Designing a nanobody against an Imm33 domain protein

The target is an Imm33 domain-containing immunity protein from Cobetia, possibly a single domain of it.

Target sequence: MVLSELQIAMCEKHDAEYKPCMLSEIAGVAIDTVGLQPIQGVRLEGVKGETGWYLWAGDYSDTDDFFKPVHLEHIDKFFPEVKSYLGLGAGYKFIIDDEGYEDVWYEGCS

Starting nanobody: EVQLVESGGGVVQPGGSLRLSCAASGSTFIRLLSAWYRQAPGKQRELVALIAFTGLIESADSVKGRFTISRVNAKDTVYLQMNSLRPEDTALYYCYMETMSRGDFYDYWGQGTLVTVSS

Co-folded model of the target and the binder:
Amino acid sequence: MVLSELQIAMCEKHDAEYKPCMLSEIAGVAIDTVGLQPIQGVRLEGVKGETGWYLWAGDYSDTDDFFKPVHLEHIDKFFPEVKSYLGLGAGYKFIIDDEGYEDVWYEGCS
Amino acid sequence: EVQLVESGGGVVQPGGSLRLSCAASGSTFIRLLSAWYRQAPGKQRELVALIAFTGLIESADSVKGRFTISRVNAKDTVYLQMNSLRPEDTALYYCYMETMSRGDFYDYWGQGTLVTVSS
Repeated sequence: MVLSELQIAMCEKHDAEYKPCMLSEIAGVAIDTVGLQPIQGVRLEGVKGETGWYLWAGDYSDTDDFFKPVHLEHIDKFFPEVKSYLGLGAGYKFIIDDEGYEDVWYEGCS
Repeated sequence: EVQLVESGGGVVQPGGSLRLSCAASGSTFIRLLSAWYRQAPGKQRELVALIAFTGLIESADSVKGRFTISRVNAKDTVYLQMNSLRPEDTALYYCYMETMSRGDFYDYWGQGTLVTVSS
């Protein structure tokens, strides 16, 4: 199954416009949290070269180095589970876990 | 809960230089984007320069080659070095930050620092 089809289906499920990322663009990834649950993502408006996605698992930390820059083409090394959600536009958030829990919602402006 | 305080504005002759500073204080936060905007009388606020989470820098065409944005994360400070100033650079300059705390997005504006370029 093609990833873009999975992403479009996710957007249709949530009545969202499909906003794909380029594989060369960078996401913020909390690399040290790989293997923890749940997995969470927030998409903000990105500048050129950035997806706007910030991805982590388990407990959130406010430390300056919590998120590392990761080219999206490498996401499978860290959070392969998130790929179908990455077509959701800025303002979207999700929480998923390894037991089938899924929550996706929109929180545009802060 | 985050407060941005700009400094470094003033009156300068054309061709001169100024360095603006923006200090962030308050609760712990992750800095995602820092920027300088300006607003001249009777005009809309416009982006001057930004520095993104990745270190990517973008500047308005009108200031490229003359203004340089930078940040020092250890001091929670963002700078705008303004060289070769022109009368049309006269404006109120605002610091802007996008942050994340506990998974939620917040943005903040400073009160502004006035730059006047006049002979």

Residues are numbered sequentially along each chain, without an antibody numbering scheme. The target site combines strands bearing Leu44, Tyr54 and Lys93 with loops bearing aromatic Tyr60, Phe66 and Phe67 and acidic Glu50, Asp62 and Asp64. The nanobody's binding loops are CDR1, CDR2 and CDR3. All structures here are computed, so every effect on binding is a prediction rather than a measurement. Each mutant is made from the running best, initially the starting nanobody, and compared with it.

1. Leu32Val/Gly103Ser changes CDR1 and CDR3 of the starting nanobody, which has no reliable placement on the target. Predicted binding is essentially unchanged, and neither change is kept. The mutant cannot be placed reliably either, leaving no contacts to interpret.

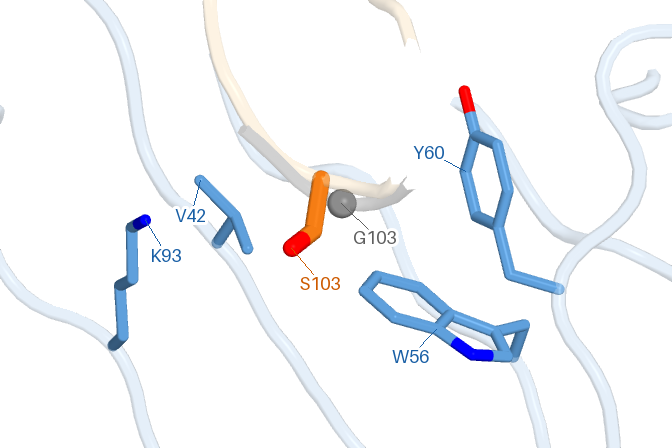
Gly103Ser is shown with the old residue in gray, the new in orange, and target Val42, Trp56, Tyr60 and Lys93 in blue. The close-ups each come from a single predicted structure, whose polar contacts are dashed; the discussion ignores those that don't recur across predictions.

2. Arg31Lys replaces a CDR1 arginine whose contacts are undefined. The mutant ranks far higher and becomes the running best. The nanobody now has a defined position, with its Lys31 forming a salt bridge to target Asp64. Arginine is also positive, so charge alone does not explain the gain.

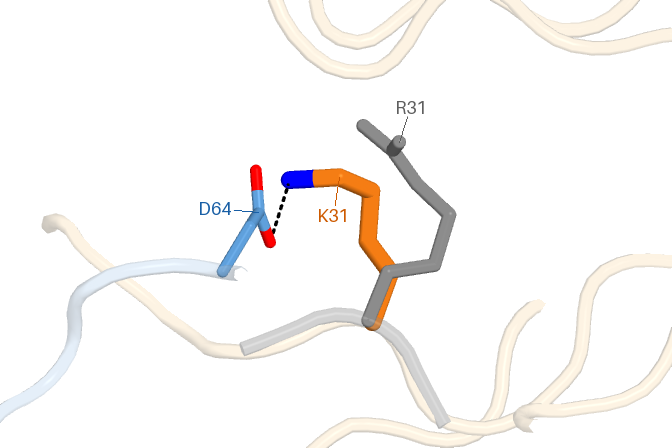
Arg31Lys is shown with target Asp64.

3. Leu32Trp/Gly103Pro replaces a leucine resting against target Leu44 and Tyr54, and a glycine whose backbone hydrogen-bonds to target Lys93. Predicted binding is greatly reduced, and the pair is discarded. The binding position becomes uncertain again. Tryptophan's bulk or proline's constrained backbone could be responsible.

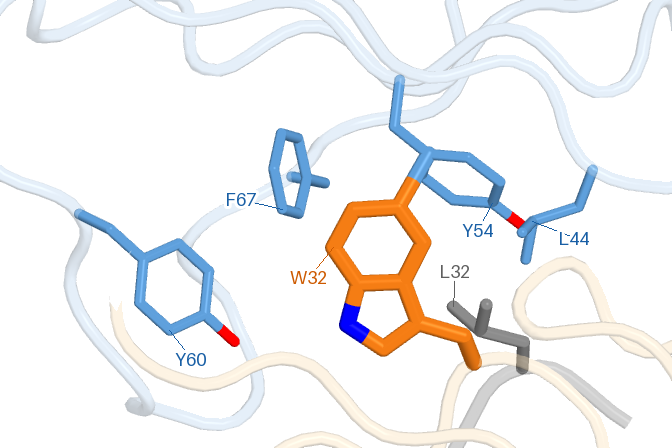
Leu32Trp is shown with target Leu44, Tyr54, Tyr60 and Phe67.

4. Thr28His/Ser101Phe alters a threonine packed against target Asp62 and a serine grazing target Tyr60 and Asp62. This mutant ranks lower and is set aside. Both new rings make only marginal contact, although binder Leu50 gains packing against target Val47. Losing the threonine's fit may contribute.

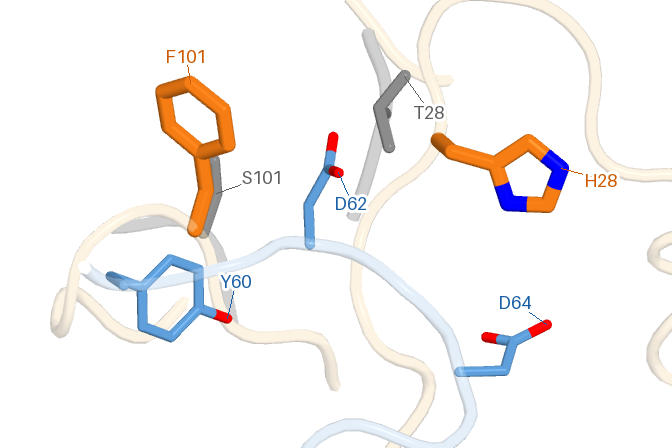
Thr28His/Ser101Phe is shown with target Tyr60, Asp62 and Asp64.

5. Ser101Arg/Asp104Ser changes that same serine and a CDR3 aspartate that forms a salt bridge with target Lys93 but lies near target Glu107. Predicted binding improves, and both changes are carried forward. The new residues only brush the same neighbors. Relief of repulsion from Glu107, or a more positive loop facing an acidic site, may outweigh the lost bridge.

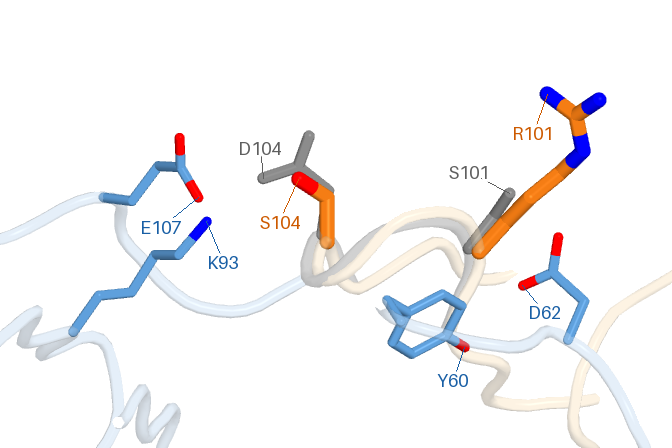
Ser101Arg/Asp104Ser is shown with target Tyr60, Asp62, Lys93 and Glu107.

6. Thr54Ser/Glu98Val replaces a CDR2 threonine that contacts target Ile26 and hydrogen-bonds to target Glu50, and a CDR3 glutamate that scarcely reaches target Leu44. The mutant is predicted to bind more tightly and becomes the running best. Ser54 preserves the threonine's contacts, Val98 packs against Leu44, and binder Leu50 and Leu56 meet target Val47 and Gly49, respectively. Valine plausibly suits a nonpolar neighbor better than glutamate does, though its effect is not isolated.

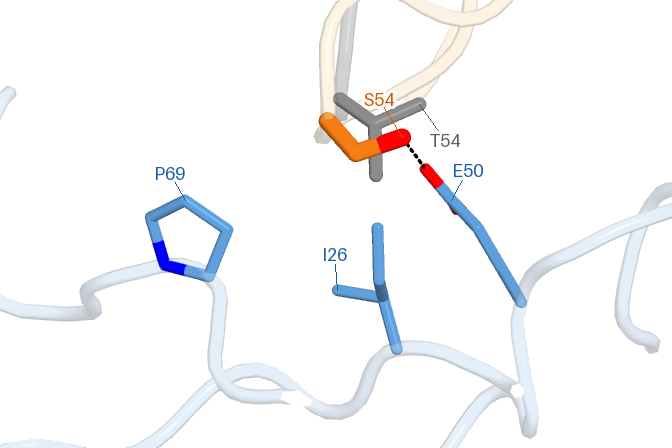
Thr54Ser is shown with target Ile26, Glu50 and Pro69.

7. Leu33Arg/Ser34Met changes a CDR1 leucine in faint contact with target Val47 and a serine with no persistent target contact. The pair ranks higher and is retained. Arg33 lies against target Leu44 and Val47 and hydrogen-bonds to the backbone of target Glu45. Its long stem and polar tip seem suited to this surface, although Met34, still without a steady partner, could help indirectly.

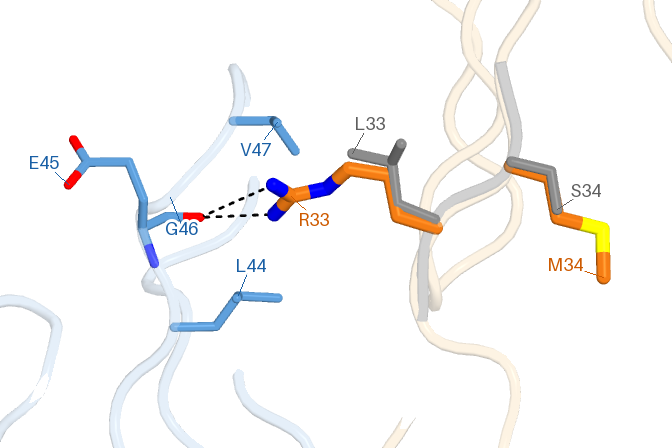
Leu33Arg/Ser34Met is shown with target Leu44, Glu45, Gly46 and Val47.

8. Leu32Phe enlarges the side chain nestled against target Leu44 and Tyr54. Predicted binding is reduced, so leucine stays. The ring keeps Tyr54 but trades Leu44 for target Phe67. Binder Ile30 loses its packing with target Tyr60 and Phe66, as does binder Arg33 with target Val47, suggesting that extra bulk displaces the neighbors in CDR1.

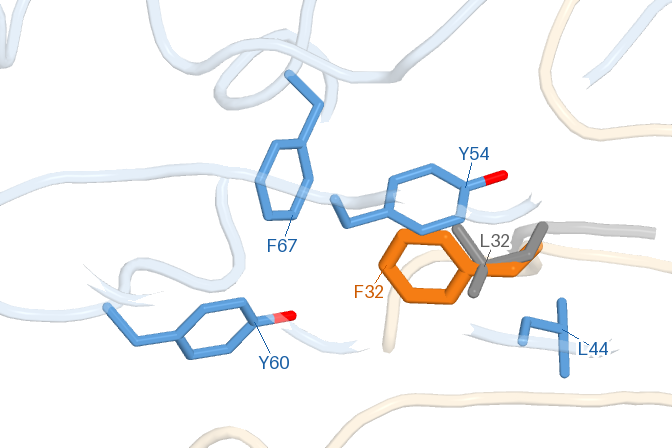
Leu32Phe is shown with target Leu44, Tyr54, Tyr60 and Phe67.

9. Lys31Arg/Leu32Phe combines that change with reversion of the lysine paired with target Asp64. The mutant ranks lower and is dropped. Arg31 preserves the salt bridge, while binder Ile30 and Arg33 again lose packing. The resemblance to Leu32Phe alone suggests that the ring is enough to explain the decline.

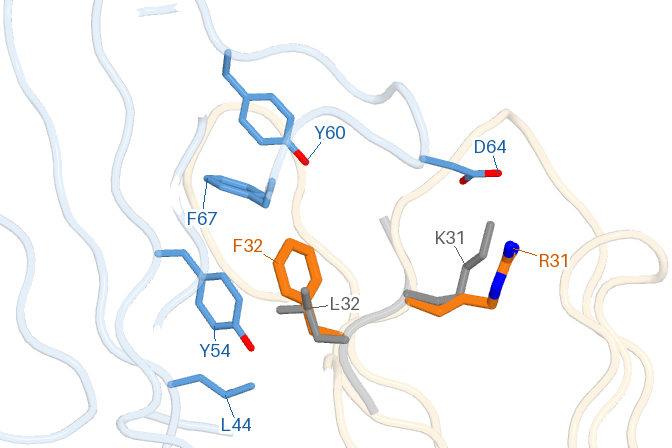
Lys31Arg/Leu32Phe is shown with target Leu44, Tyr54, Tyr60, Asp64 and Phe67.

10. Phe53Arg/Ser54Tyr replaces a CDR2 ring seated among target Gly28, Tyr54, Phe67, Lys68 and Pro69, and the serine touching target Ile26 and Glu50. The mutant is predicted to bind more weakly and is not kept. Arg53 forms a salt bridge with target Asp64 and hydrogen bonds to the target backbone, while the new tyrosine takes over part of the ring's seat. These contacts apparently cannot repay the lost phenylalanine packing.

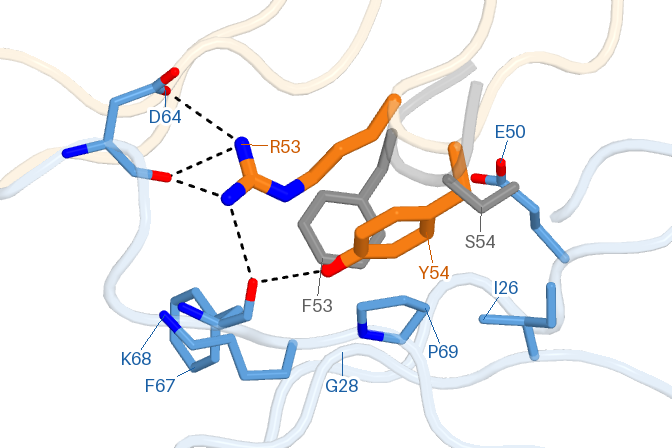
Phe53Arg/Ser54Tyr is shown with target Ile26, Gly28, Glu50, Asp64, Phe67, Lys68 and Pro69.

11. Leu32Trp/Arg101His changes the leucine against target Leu44 and Tyr54 and the arginine skimming target Tyr60 and Asp62. It ranks far lower, and the running best stands. His101 gains a hydrogen bond to Asp62, but Trp32 shifts from Leu44 to target Phe67, and binder Ile30 loses its aromatic partners. This again suggests crowding at position 32, though the histidine may share the blame.

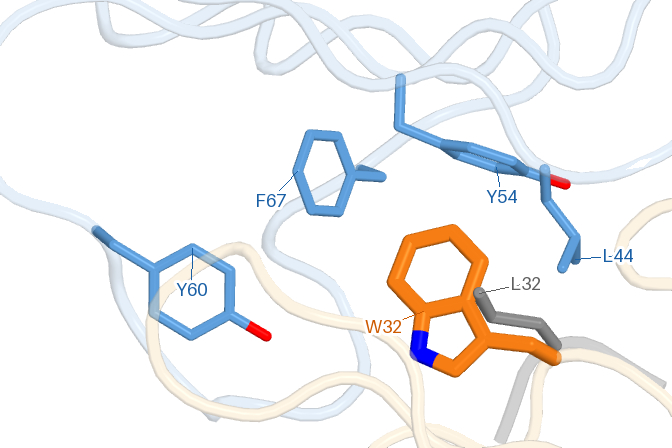
Leu32Trp is shown with target Leu44, Tyr54, Tyr60 and Phe67.

12. Arg33Leu/Phe105Ala replaces the arginine contacting target Leu44, Glu45 and Val47, and a CDR3 ring covering target Val42, Arg43, Leu44 and Tyr54. Predicted binding is reduced, and both changes are rejected. Leu33 merely grazes Val47, while Ala105 retains only Leu44 and loses a backbone hydrogen bond to target Ser110. Both losses probably loosen the hold around Leu44.

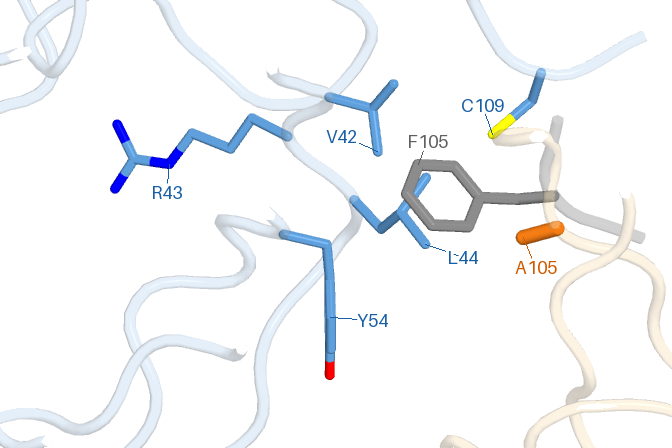
Phe105Ala is shown with target Val42, Arg43, Leu44, Tyr54 and Cys109.

13. Ile30Gly/Val98Ala shortens an isoleucine lying against target Tyr60, Asp62, Phe66 and Phe67, and the valine beside target Leu44. The mutant ranks lower and is discarded. Gly30 only brushes target Asp62 and Asp64, Ala98 has no lasting contact, and binder Leu32 slips off Leu44. Burying less nonpolar surface is the likely cost.

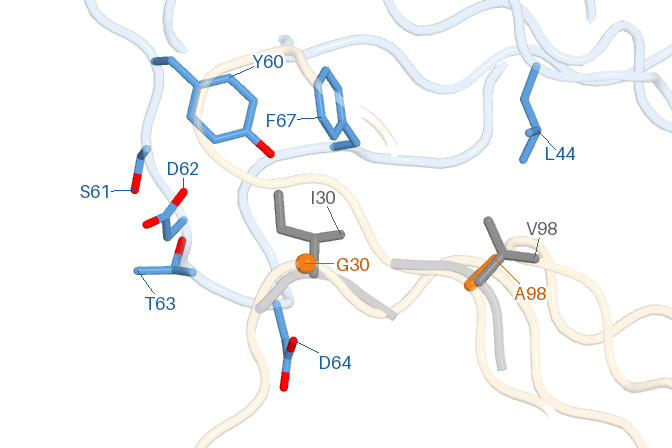
Ile30Gly/Val98Ala is shown with target Leu44, Tyr60, Ser61, Asp62, Thr63, Asp64 and Phe67.

14. Arg102Ser/Phe105Ala changes an arginine whose backbone hydrogen-bonds to target Asp62, and the ring over target Val42, Arg43, Leu44 and Tyr54. Predicted binding is greatly reduced, so neither is kept. Ser102 loses the hydrogen bond, and Ala105 again reaches only Leu44. Two declines sharing Phe105Ala suggest that the ring matters, although neither isolates it.

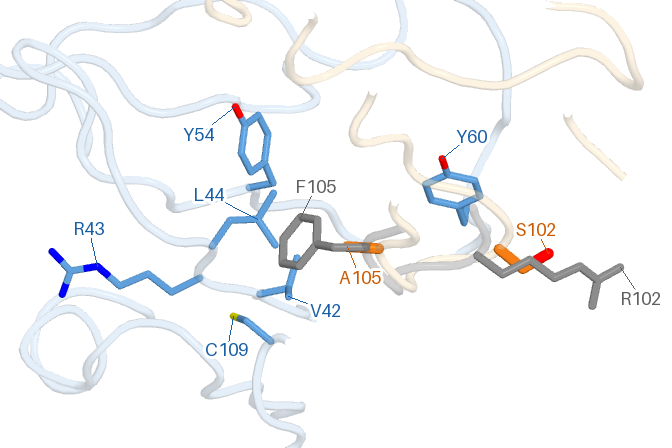
Arg102Ser/Phe105Ala is shown with target Val42, Arg43, Leu44, Tyr54, Tyr60 and Cys109.

15. Arg33Ala/Ser104Pro replaces the arginine spanning target Leu44, Glu45 and Val47, and a serine that now hydrogen-bonds to target Lys93. The mutant is predicted to bind far more weakly and is dropped. Ala33 makes no steady contact, Pro104 loses the hydrogen bond, and binder Val98 and Met100 lose packing with target Leu44 and Tyr54, respectively. Lost reach in CDR1 and a distorted CDR3 could both contribute.

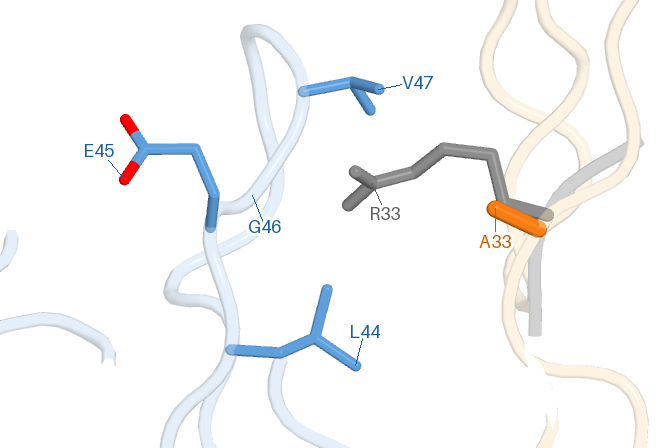
Arg33Ala is shown with target Leu44, Glu45, Gly46 and Val47.

16. Phe53Leu/Leu56Trp changes the CDR2 ring among target Gly28, Tyr54, Phe67, Lys68 and Pro69, and a leucine against target Gly49. The pair ranks far lower and is set aside. Of the ring's packing partners, Leu53 keeps only Tyr54, while Trp56 moves onto target Lys48. Leucine probably underfills the ring's seat, though tryptophan may also disturb the loop.

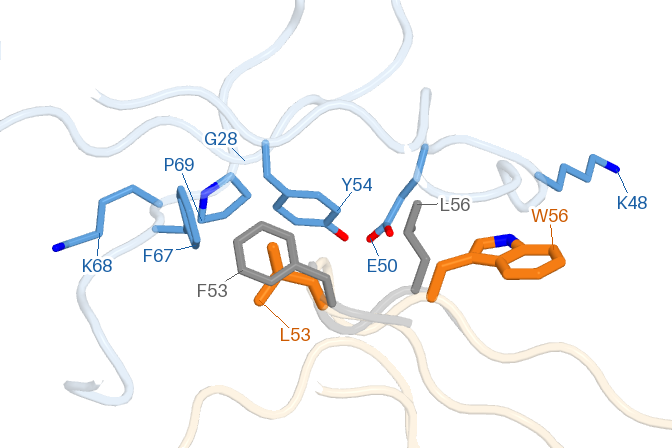
Phe53Leu/Leu56Trp is shown with target Gly28, Lys48, Glu50, Tyr54, Phe67, Lys68 and Pro69.

17. Arg102Gly/Tyr106Ser replaces the arginine bonded through its backbone to target Asp62, and a CDR3 tyrosine without a regular target partner. Predicted binding is about the same, and the running best stays. Gly102 keeps the backbone bond and Ser106 remains unengaged, suggesting that neither original side chain contributes much.

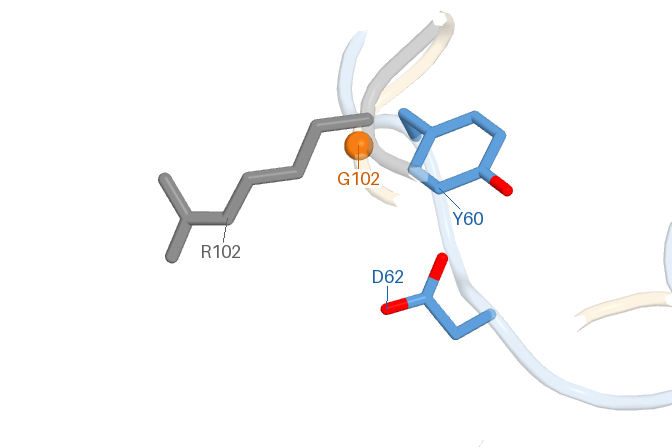
Arg102Gly is shown with target Tyr60 and Asp62.

18. Arg102Leu changes only that arginine beside target Asp62. The mutant ranks about level with the running best and is not adopted. Leu102 lightly touches target Tyr60 and Asp62 without the backbone hydrogen bond, so that bond also appears dispensable.

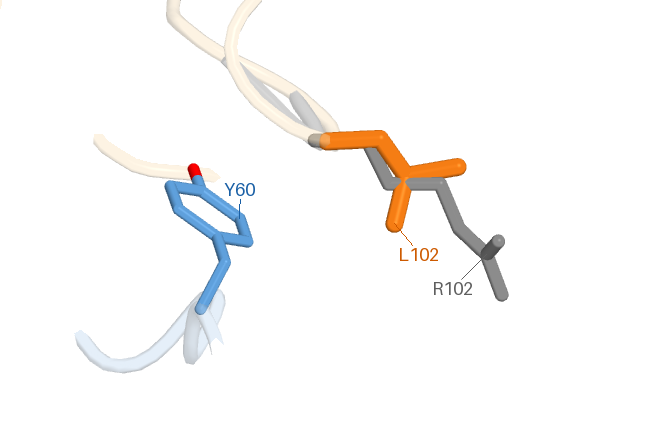
Arg102Leu is shown with target Tyr60.

The best design overall is mutant 7, which carries Arg31Lys/Leu33Arg/Ser34Met/Thr54Ser/Glu98Val/Ser101Arg/Asp104Ser. It ranks far higher than the starting nanobody, and its interface is predicted with confidence.

Final nanobody: EVQLVESGGGVVQPGGSLRLSCAASGSTFIKLRMAWYRQAPGKQRELVALIAFSGLIESADSVKGRFTISRVNAKDTVYLQMNSLRPEDTALYYCYMVTMRRGSFYDYWGQGTLVTVSS

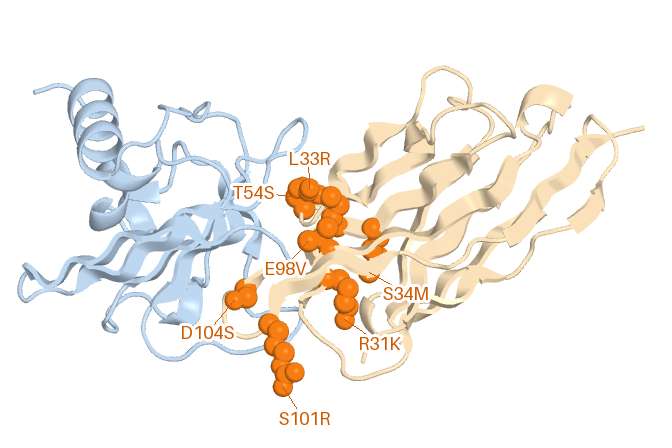
The final complex is shown with the target in pale blue, the binder in pale orange, and side chains that differ from the start as orange spheres.

The predictions favor a binder that covers the nonpolar surface around target Leu44, Tyr54 and Phe67. On the binder, this means aromatic rings at Phe53 and Phe105 and aliphatic side chains at Ile30, Leu32 and Val98, with Met100 adding further packing. Around this core, they favor binder Lys31 paired with target Asp64, a long Arg33 reaching the backbone of target Glu45, and small, neutral hydrogen-bonding residues at binder positions 54 and 104. Binder position 102 appears tolerant. The predictions argue against aromatic bulk at binder position 32 and, on the less certain evidence of paired changes, against replacing either phenylalanine, trimming positions 30, 33 or 98, or placing proline at 103 or 104.